# Fitting an antibody to an acidic surface on a DUF2283 protein

A surface crowded with aspartate and glutamate is a difficult thing to cover. Carboxylates are well solvated, and a binder that strips away their water must offer something in return while also fitting the nonpolar side chains between them. That was the problem posed by this site on a DUF2283 domain-containing protein from Streptomyces.

Target sequence: MHIDYDRENDTAYVSLVAHVADGAAVRQIPVDGVGADAEVFLDVDASGRLLGIEVIGAGGALPVEVLEQASTG

Starting antibody Fv: VH: EVQLVQSGAEVKKPGASVKVSCKASGYTSTLQRIHWVRQAPGQGLEWIGGIREKYGNTIYRRKFQGRVTMTADTSTSTVYMELSSLRSEDTAVYYCARRRNRALGYWGQGTLVTVSS VL: DVQVTQSPSSLSASVGDRVTITCRSSQSLVLRPDNNRLSWYLHKPGKAPQLLIYEASKRASGVPDRFSGSGSGTDFTLTISSLQPEDFATYYCMQLMEIEYTFGQGTKVEIK

Predicted complex (target, then binder):
Amino acid sequence: MHIDYDRENDTAYVSLVAHVADGAAVRQIPVDGVGADAEVFLDVDASGRLLGIEVIGAGGALPVEVLEQASTG
Amino acid sequence: EVQLVQSGAEVKKPGASVKVSCKASGYTSTLQRIHWVRQAPGQGLEWIGGIREKYGNTIYRRKFQGRVTMTADTSTSTVYMELSSLRSEDTAVYYCARRRNRALGYWGQGTLVTVSS
Amino acid sequence: DVQVTQSPSSLSASVGDRVTITCRSSQSLVLRPDNNRLSWYLHKPGKAPQLLIYEASKRASGVPDRFSGSGSGTDFTLTISSLQPEDFATYYCMQLMEIEYTFGQGTKVEIK
Repeated sequence: MHIDYDRENDTAYVSLVAHVADGAAVRQIPVDGVGADAEVFLDVDASGRLLGIEVIGAGGALPVEVLEQASTG
Repeated sequence: EVQLVQSGAEVKKPGASVKVSCKASGYTSTLQRIHWVRQAPGQGLEWIGGIREKYGNTIYRRKFQGRVTMTADTSTSTVYMELSSLRSEDTAVYYCARRRNRALGYWGQGTLVTVSS
Repeated sequence: DVQVTQSPSSLSASVGDRVTITCRSSQSLVLRPDNNRLSWYLHKPGKAPQLLIYEASKRASGVPDRFSGSGSGTDFTLTISSLQPEDFATYYCMQLMEIEYTFGQGTKVEIK
């Protein structure tokens, strides 16, 4: 599990697995209630298991200490 | 400024495959998906799928599942869309696009793919 | 799957006219009260689509203020308050609530 943060575009991704097979994510579930103006999406596989979390507007959605620990590149 | 530059026009026969490239110039995020959209003559816009460059993870419109493959080369900031088993109905202009402001705000110039016997 | 349907399929108008295009979704596009997952695009032959409106009502950077979007839930409207010659184009709505992302069938706006 790891988190990457692109500060320029204010986008973070939490990957729960090291490698996602081609086409493994079949659904992306939007989540409400995180941050004031963030978009949070859950990538899930065909059985409904979570593969990753996409966070757009991450600066207003994730704690600063989380963003500081994220990989930047 | 971010620009998406696509490979040139292609002419293919039915049953062949085509691989279209989309290269980002300027700074662009590898964490957001590059999406592919097409427009056949006389038809509207149709979303095909997308790929997140950093991880290579993909999501495809069900209609194209099994015929489309998207890949990424992070060393050249380029993503590819390959469509196989081409039919005349696949004749279209293919666009790559990237999100800006929660919508598709950056677009490549388009690549015409013509499938004719 | 979420489908969006535009009306009308085409229209003719004169320079200076107010033009209204509607988009109806088969399901609600509300993520939260101020966030509707609908966008509007302008598309001219030989050019890439151009984003006009995002989140149903927010104008993209560089888009003239004669373009506005409204609506919520399932019913959305793009309005051009005073049609200009350069506004001859096909307009599309697109939902970004659920994959598969889908476009409306398009509305062709012709200048008389």

All structures and outcomes were computed rather than measured, with binding changes reflecting how a structure prediction model rated each interface. Antibody residues are marked heavy or light, and numbering is sequential along each chain. Each candidate was made from the running best, initially the starting Fv, and compared with it.

1. Light R32G ranked higher and became the running best. In CDR-L1, the arginine had formed a salt bridge with target Asp37 and hydrogen bonds to the backbone of target Ala36 and Ala38. Glycine only grazed target Asp32. Elsewhere, heavy Gln32 gained packing against target Ile56, though other contacts were lost. Removing the long side chain may have let the interface settle differently, but the local contacts do not explain the gain.

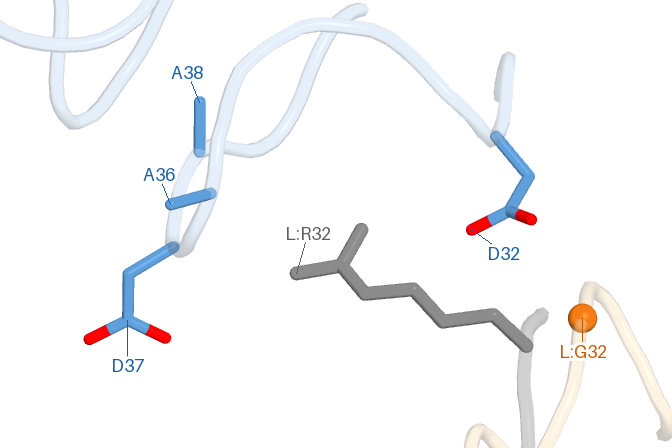
Light R32G near target Asp32, Ala36, Asp37 and Ala38, with the old side chain gray, the new one orange and target residues blue. Each close-up shows one of several predicted models, with close polar atoms joined by dashes; the text follows the consensus of the predictions, so the two can differ.

2. Heavy N57D was predicted to improve binding and was carried forward. This CDR-H2 position rested against target Val20 before and after, but aspartate also brought a negative charge close to target Asp43. That would normally be unfavorable. Heavy Arg33 and Arg52, both paired with that target aspartate, may have offset the repulsion.

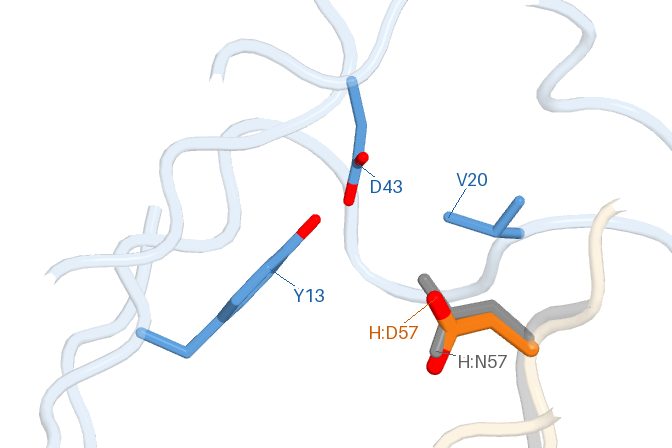
Heavy N57D with target Tyr13, Val20 and Asp43.

3. Heavy E53M + D57N ranked lower and was dropped. Heavy position 53, in CDR-H2, had no stable target contact with either side chain. The restored heavy Asn57 hydrogen-bonded to target Asp43, while heavy Arg99 lost its salt bridge to target Glu39. The result agreed with the earlier preference for aspartate, although the methionine may have contributed.

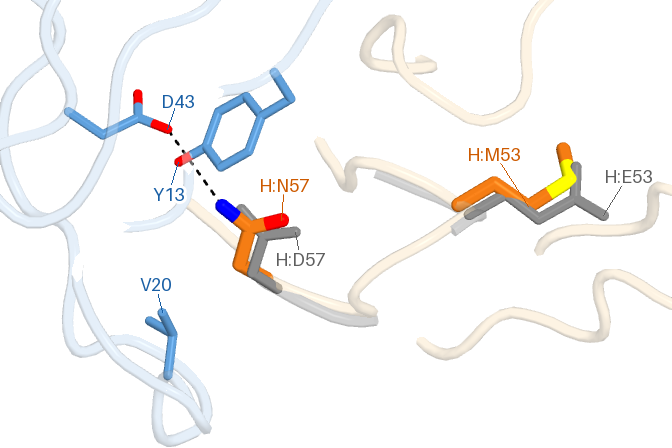
Heavy E53M + D57N with target Tyr13, Val20 and Asp43.

4. Heavy T30N + N101E + A103S ranked higher, and all three mutations joined the running best. Heavy position 30, in CDR-H1, only brushed target Asp6 as either residue, and the two CDR-H3 positions made no lasting contact with the target. The contacts leave the gain unexplained, and no single mutation can take the credit.

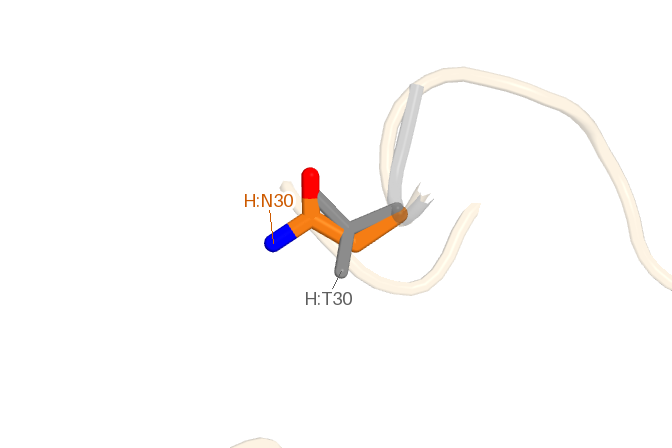
Heavy T30N, with no target residue close enough to be drawn.

5. Heavy N30R + L31I was predicted to impair binding and was set aside. Heavy Leu31 had lain against target Asp4, Tyr5, Thr11 and Ala12, spanning two strands. Isoleucine kept target Asp4 and Thr11 but exchanged the other two for Tyr13, while the new arginine hydrogen-bonded to the backbone of target Gly73. Branching nearer the backbone may have suited this patch less well, but the two effects were not separated.

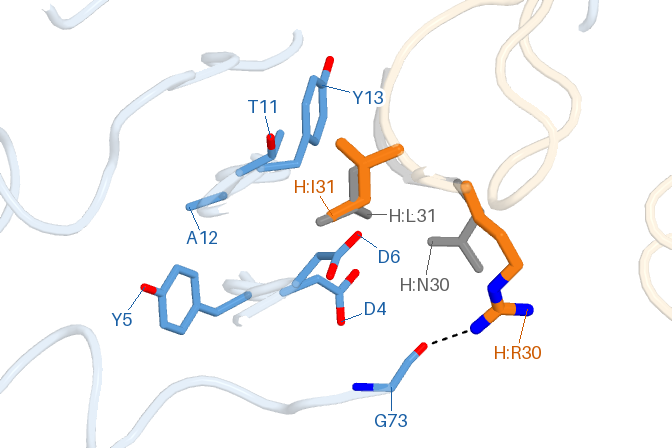
Heavy N30R + L31I with target Asp4, Tyr5, Thr11, Ala12, Tyr13 and Gly73.

6. Light N35K left the ranking about the same and was not adopted. The CDR-L1 asparagine had hardly reached target Asp32, whereas lysine formed a salt bridge with it, and light Arg37 gained packing against target Phe41. The new charge pair may have done little more than repay the cost of displacing water.

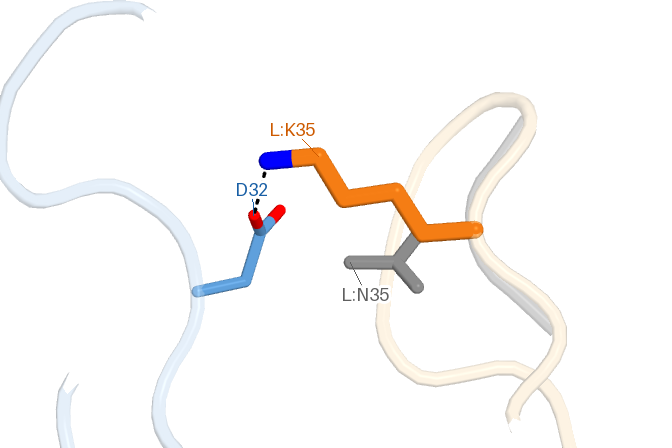
Light N35K beside target Asp32.

7. Heavy L31V + heavy D57N + light I99G ranked lower and was discarded. Valine touched target Asp4 and Tyr13 but lost leucine's contacts with Tyr5, Thr11 and Ala12. Glycine in CDR-L3 gave up most of the packing against target Gln28. The asparagine hydrogen-bonded to target Tyr13 and Asp43, and the whole pose shifted. Lost packing and the reversal at heavy position 57 were both plausible causes.

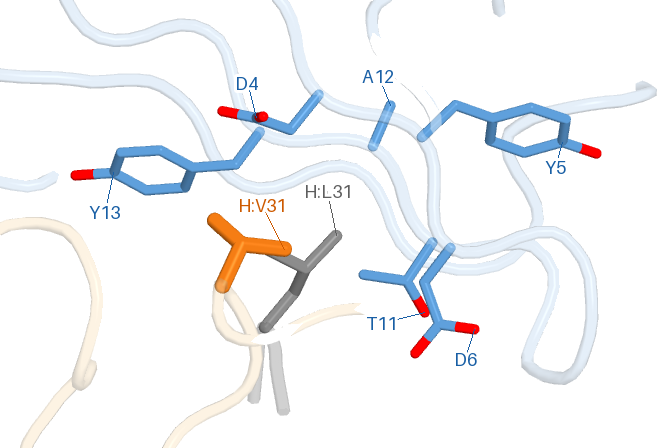
Heavy L31V with target Asp4, Tyr5, Asp6, Thr11, Ala12 and Tyr13.

8. With light N35K + E100P, predicted binding improved, and the pair was carried forward. Lysine again bridged to target Asp32, while light position 100, in CDR-L3, had no steady contact before or after. Since the lysine alone had been neutral, the gain pointed to the proline, by itself or in combination. It may have stiffened the loop or helped by removing a negative charge from a binder facing an acidic target.

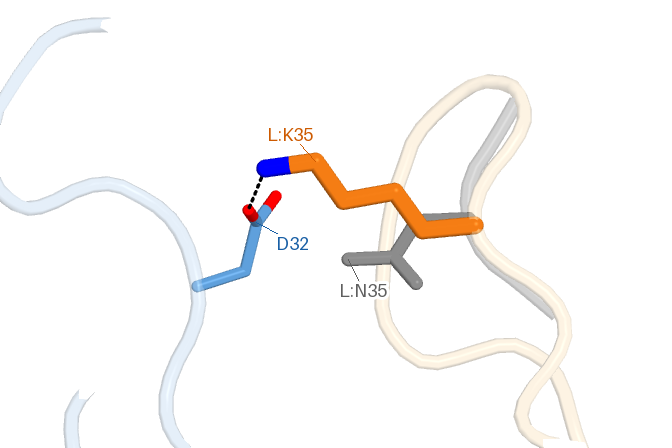
Light N35K and target Asp32.

9. Heavy R33N ranked far lower, so the arginine stayed. This CDR-H1 residue had formed a salt bridge with target Asp43. The shorter, neutral asparagine lost it and only skimmed target Glu54, and several neighboring loop contacts disappeared too. As a single mutation, it was strong evidence that the predictions depended on arginine here, probably for both its reach and its charge.

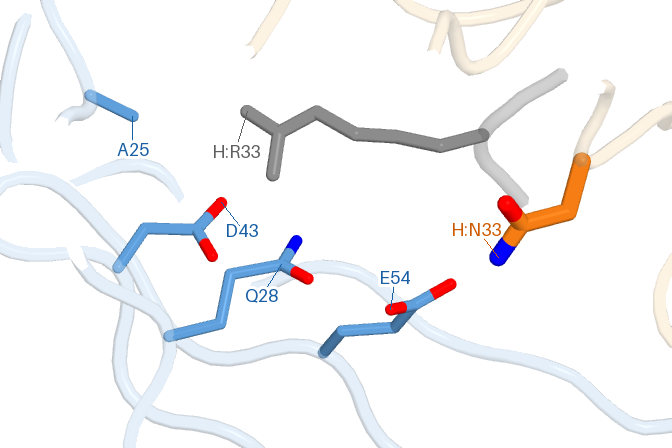
Heavy R33N with target Ala25, Gln28, Asp43 and Glu54.

10. Heavy L31K + R33F was predicted to impair binding severely and was rejected. Lysine gained a salt bridge with target Asp4 but gave up leucine's packing against target Tyr5, Thr11 and Ala12. Phenylalanine could not pair with target Asp43 and made only glancing contact with Gln28 and Glu54. A new salt bridge elsewhere apparently could not make up for these losses.

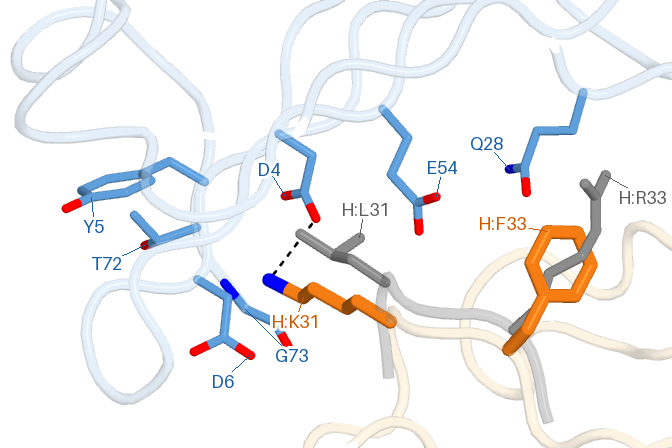
Heavy L31K + R33F with target Asp4, Tyr5, Asp6, Gln28 and Glu54.

11. Heavy N30Y + R33V + R52I ranked far lower and was not kept. In the running best, heavy Arg52 of CDR-H2 bridged to target Asp43 and Glu54, and both packed against and hydrogen-bonded to target Tyr13. The candidate could not be placed reliably on the target, so its contacts were unknown. Losing both arginines that served target Asp43 was the likely cause.

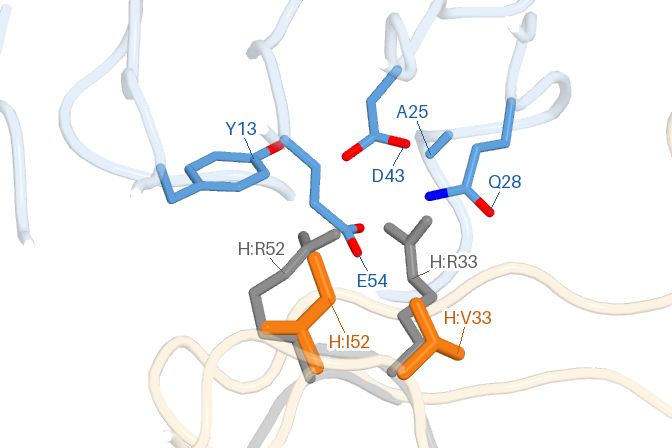
Heavy R33V + R52I laid onto the earlier design's pose, with target Tyr13, Ala25, Gln28, Asp43 and Glu54.

12. Heavy T28I + R102S made little difference to predicted binding, and the running best stood. In CDR-H1, isoleucine lost a backbone hydrogen bond to target Asn9. In CDR-H3, serine replaced arginine's salt bridge and hydrogen bond to target Asp37 with a hydrogen bond to target Glu39. Not every charge pair, it seemed, carried equal weight.

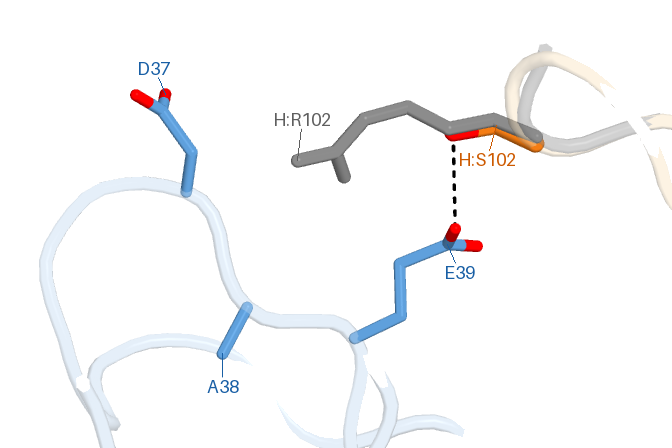
Heavy R102S with target Asp37, Ala38 and Glu39.

13. Heavy R33Y + light G32L + light R37A fell far down the ranking and was dropped. Tyrosine leaned on target Gln28 instead of pairing with Asp43, and leucine packed against target Asp32. Alanine removed light Arg37's salt bridge to target Glu39 and its contact with Phe41. Losing heavy Arg33 could have explained much of the fall, so the cost of the light mutations remained uncertain.

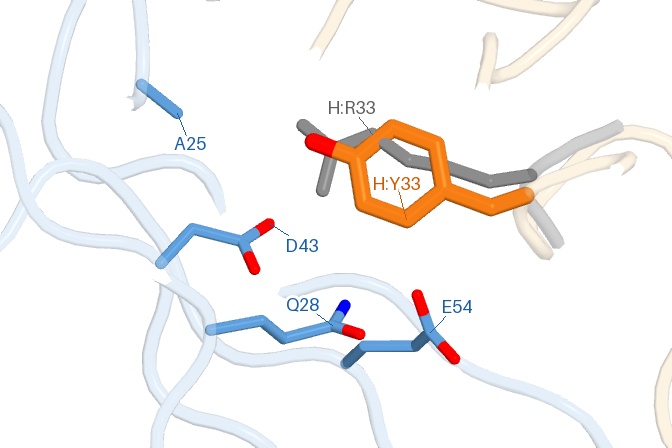
Heavy R33Y with target Ala25, Gln28, Asp43 and Glu54.

14. Heavy Y55H + light R37K + light I99T ranked about level with the running best and did not replace it. Histidine in CDR-H2 preserved the hydrogen bond to target Asp4 and the packing against Tyr13, and lysine preserved the salt bridge to target Glu39. Threonine traded packing against target Gln28 for a hydrogen bond to its backbone. The mutations were probably tolerated because each kept its main partner.

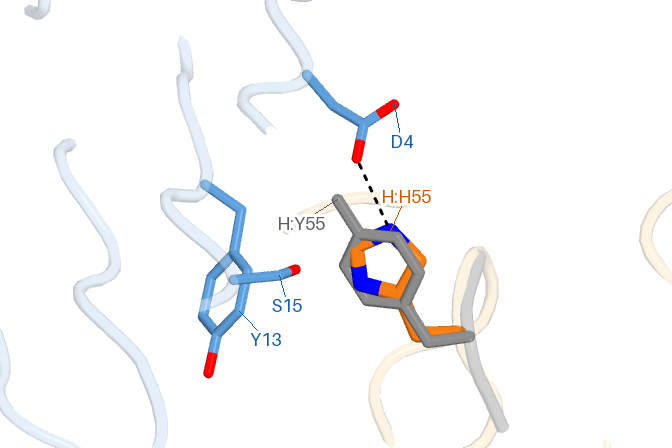
Heavy Y55H with target Asp4, Tyr13 and Ser15.

15. A large loss in predicted binding followed heavy R52H, which was discarded. Histidine still lay against target Tyr13 but lost the hydrogen bond to it and the salt bridges to target Asp43 and Glu54. Packing alone appeared insufficient here, since a short, mostly neutral ring could not serve two carboxylates as arginine had.

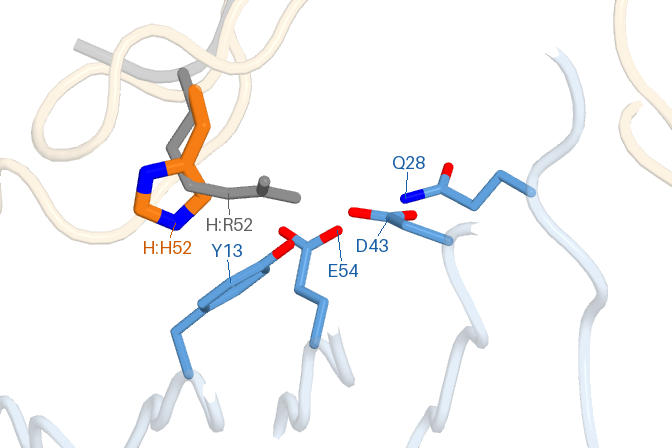
Heavy R52H with target Tyr13, Gln28, Asp43 and Glu54.

16. Heavy K54R + R99K + R102Y ranked much lower and was set aside. The new CDR-H2 arginine gained a salt bridge to target Asp4. In CDR-H3, lysine lost heavy Arg99's salt bridge to target Glu39 and most of its packing against Ile56. Tyrosine kept the hydrogen bond to the backbone of target Asp37 but not the charge pair. Because candidate 12 had tolerated losing heavy Arg102, heavy R99K was the likeliest cause, though it was not isolated.

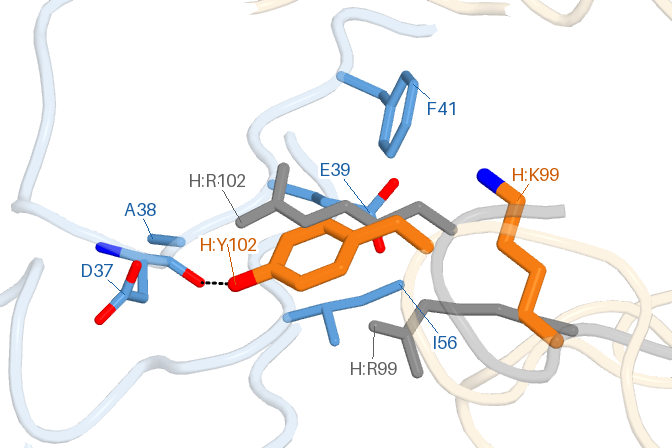
Heavy R99K + R102Y with target Asp37, Ala38, Glu39, Phe41 and Ile56.

17. Heavy L31V on its own was predicted to impair binding, and leucine was retained. Valine touched only target Thr11, where leucine had also covered Asp4, Tyr5 and Ala12. Heavy Lys54 gained a salt bridge to target Asp4, but heavy Gln32 lost its packing against target Ile56. Nonpolar character seemed insufficient without leucine's length and shape.

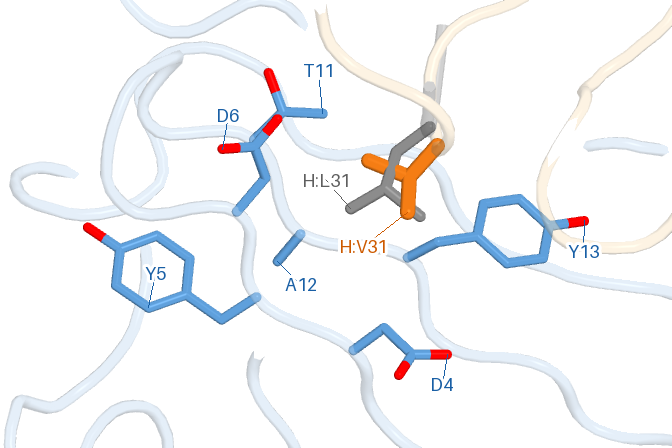
Heavy L31V beside target Asp4, Tyr5, Asp6, Thr11, Ala12 and Tyr13.

Candidate 8 was the best overall and ranked far higher than the start. It carried heavy T30N + N57D + N101E + A103S and light R32G + N35K + E100P, and its interface was predicted with confidence.

Final sequence: VH: EVQLVQSGAEVKKPGASVKVSCKASGYTSNLQRIHWVRQAPGQGLEWIGGIREKYGDTIYRRKFQGRVTMTADTSTSTVYMELSSLRSEDTAVYYCARRRERSLGYWGQGTLVTVSS VL: DVQVTQSPSSLSASVGDRVTITCRSSQSLVLGPDKNRLSWYLHKPGKAPQLLIYEASKRASGVPDRFSGSGSGTDFTLTISSLQPEDFATYYCMQLMEIPYTFGQGTKVEIK

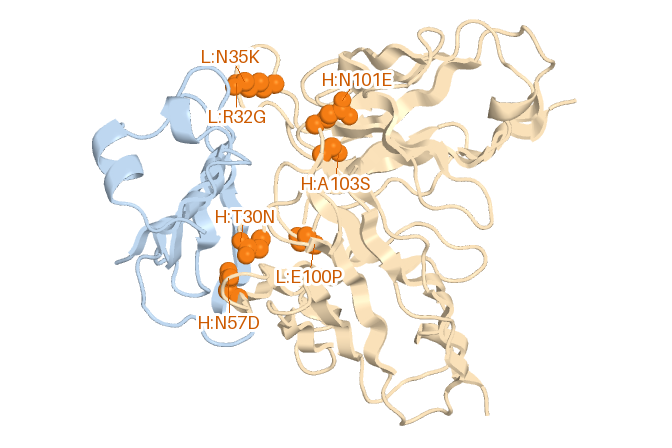
The final complex, with the target pale blue, the binder pale orange and side chains that differ from the start as orange spheres.

Above all, the predictions favored arginines at heavy positions 33 and 52, both paired with target Asp43 and the latter also with Glu54. They favored leucine at heavy 31 to lie across the target's strands and, less certainly, arginine at heavy 99 facing target Glu39. Aspartate was preferred to asparagine at heavy 57, glycine to arginine at light 32, and proline to glutamate at light 100, at least alongside light Lys35. Heavy 55 and 102 and light 37 and 99 accepted substitutes that kept a polar contact, in the combinations tried. The changes to avoid were replacing either central arginine, shortening heavy Leu31, and giving up those contacts for a salt bridge elsewhere.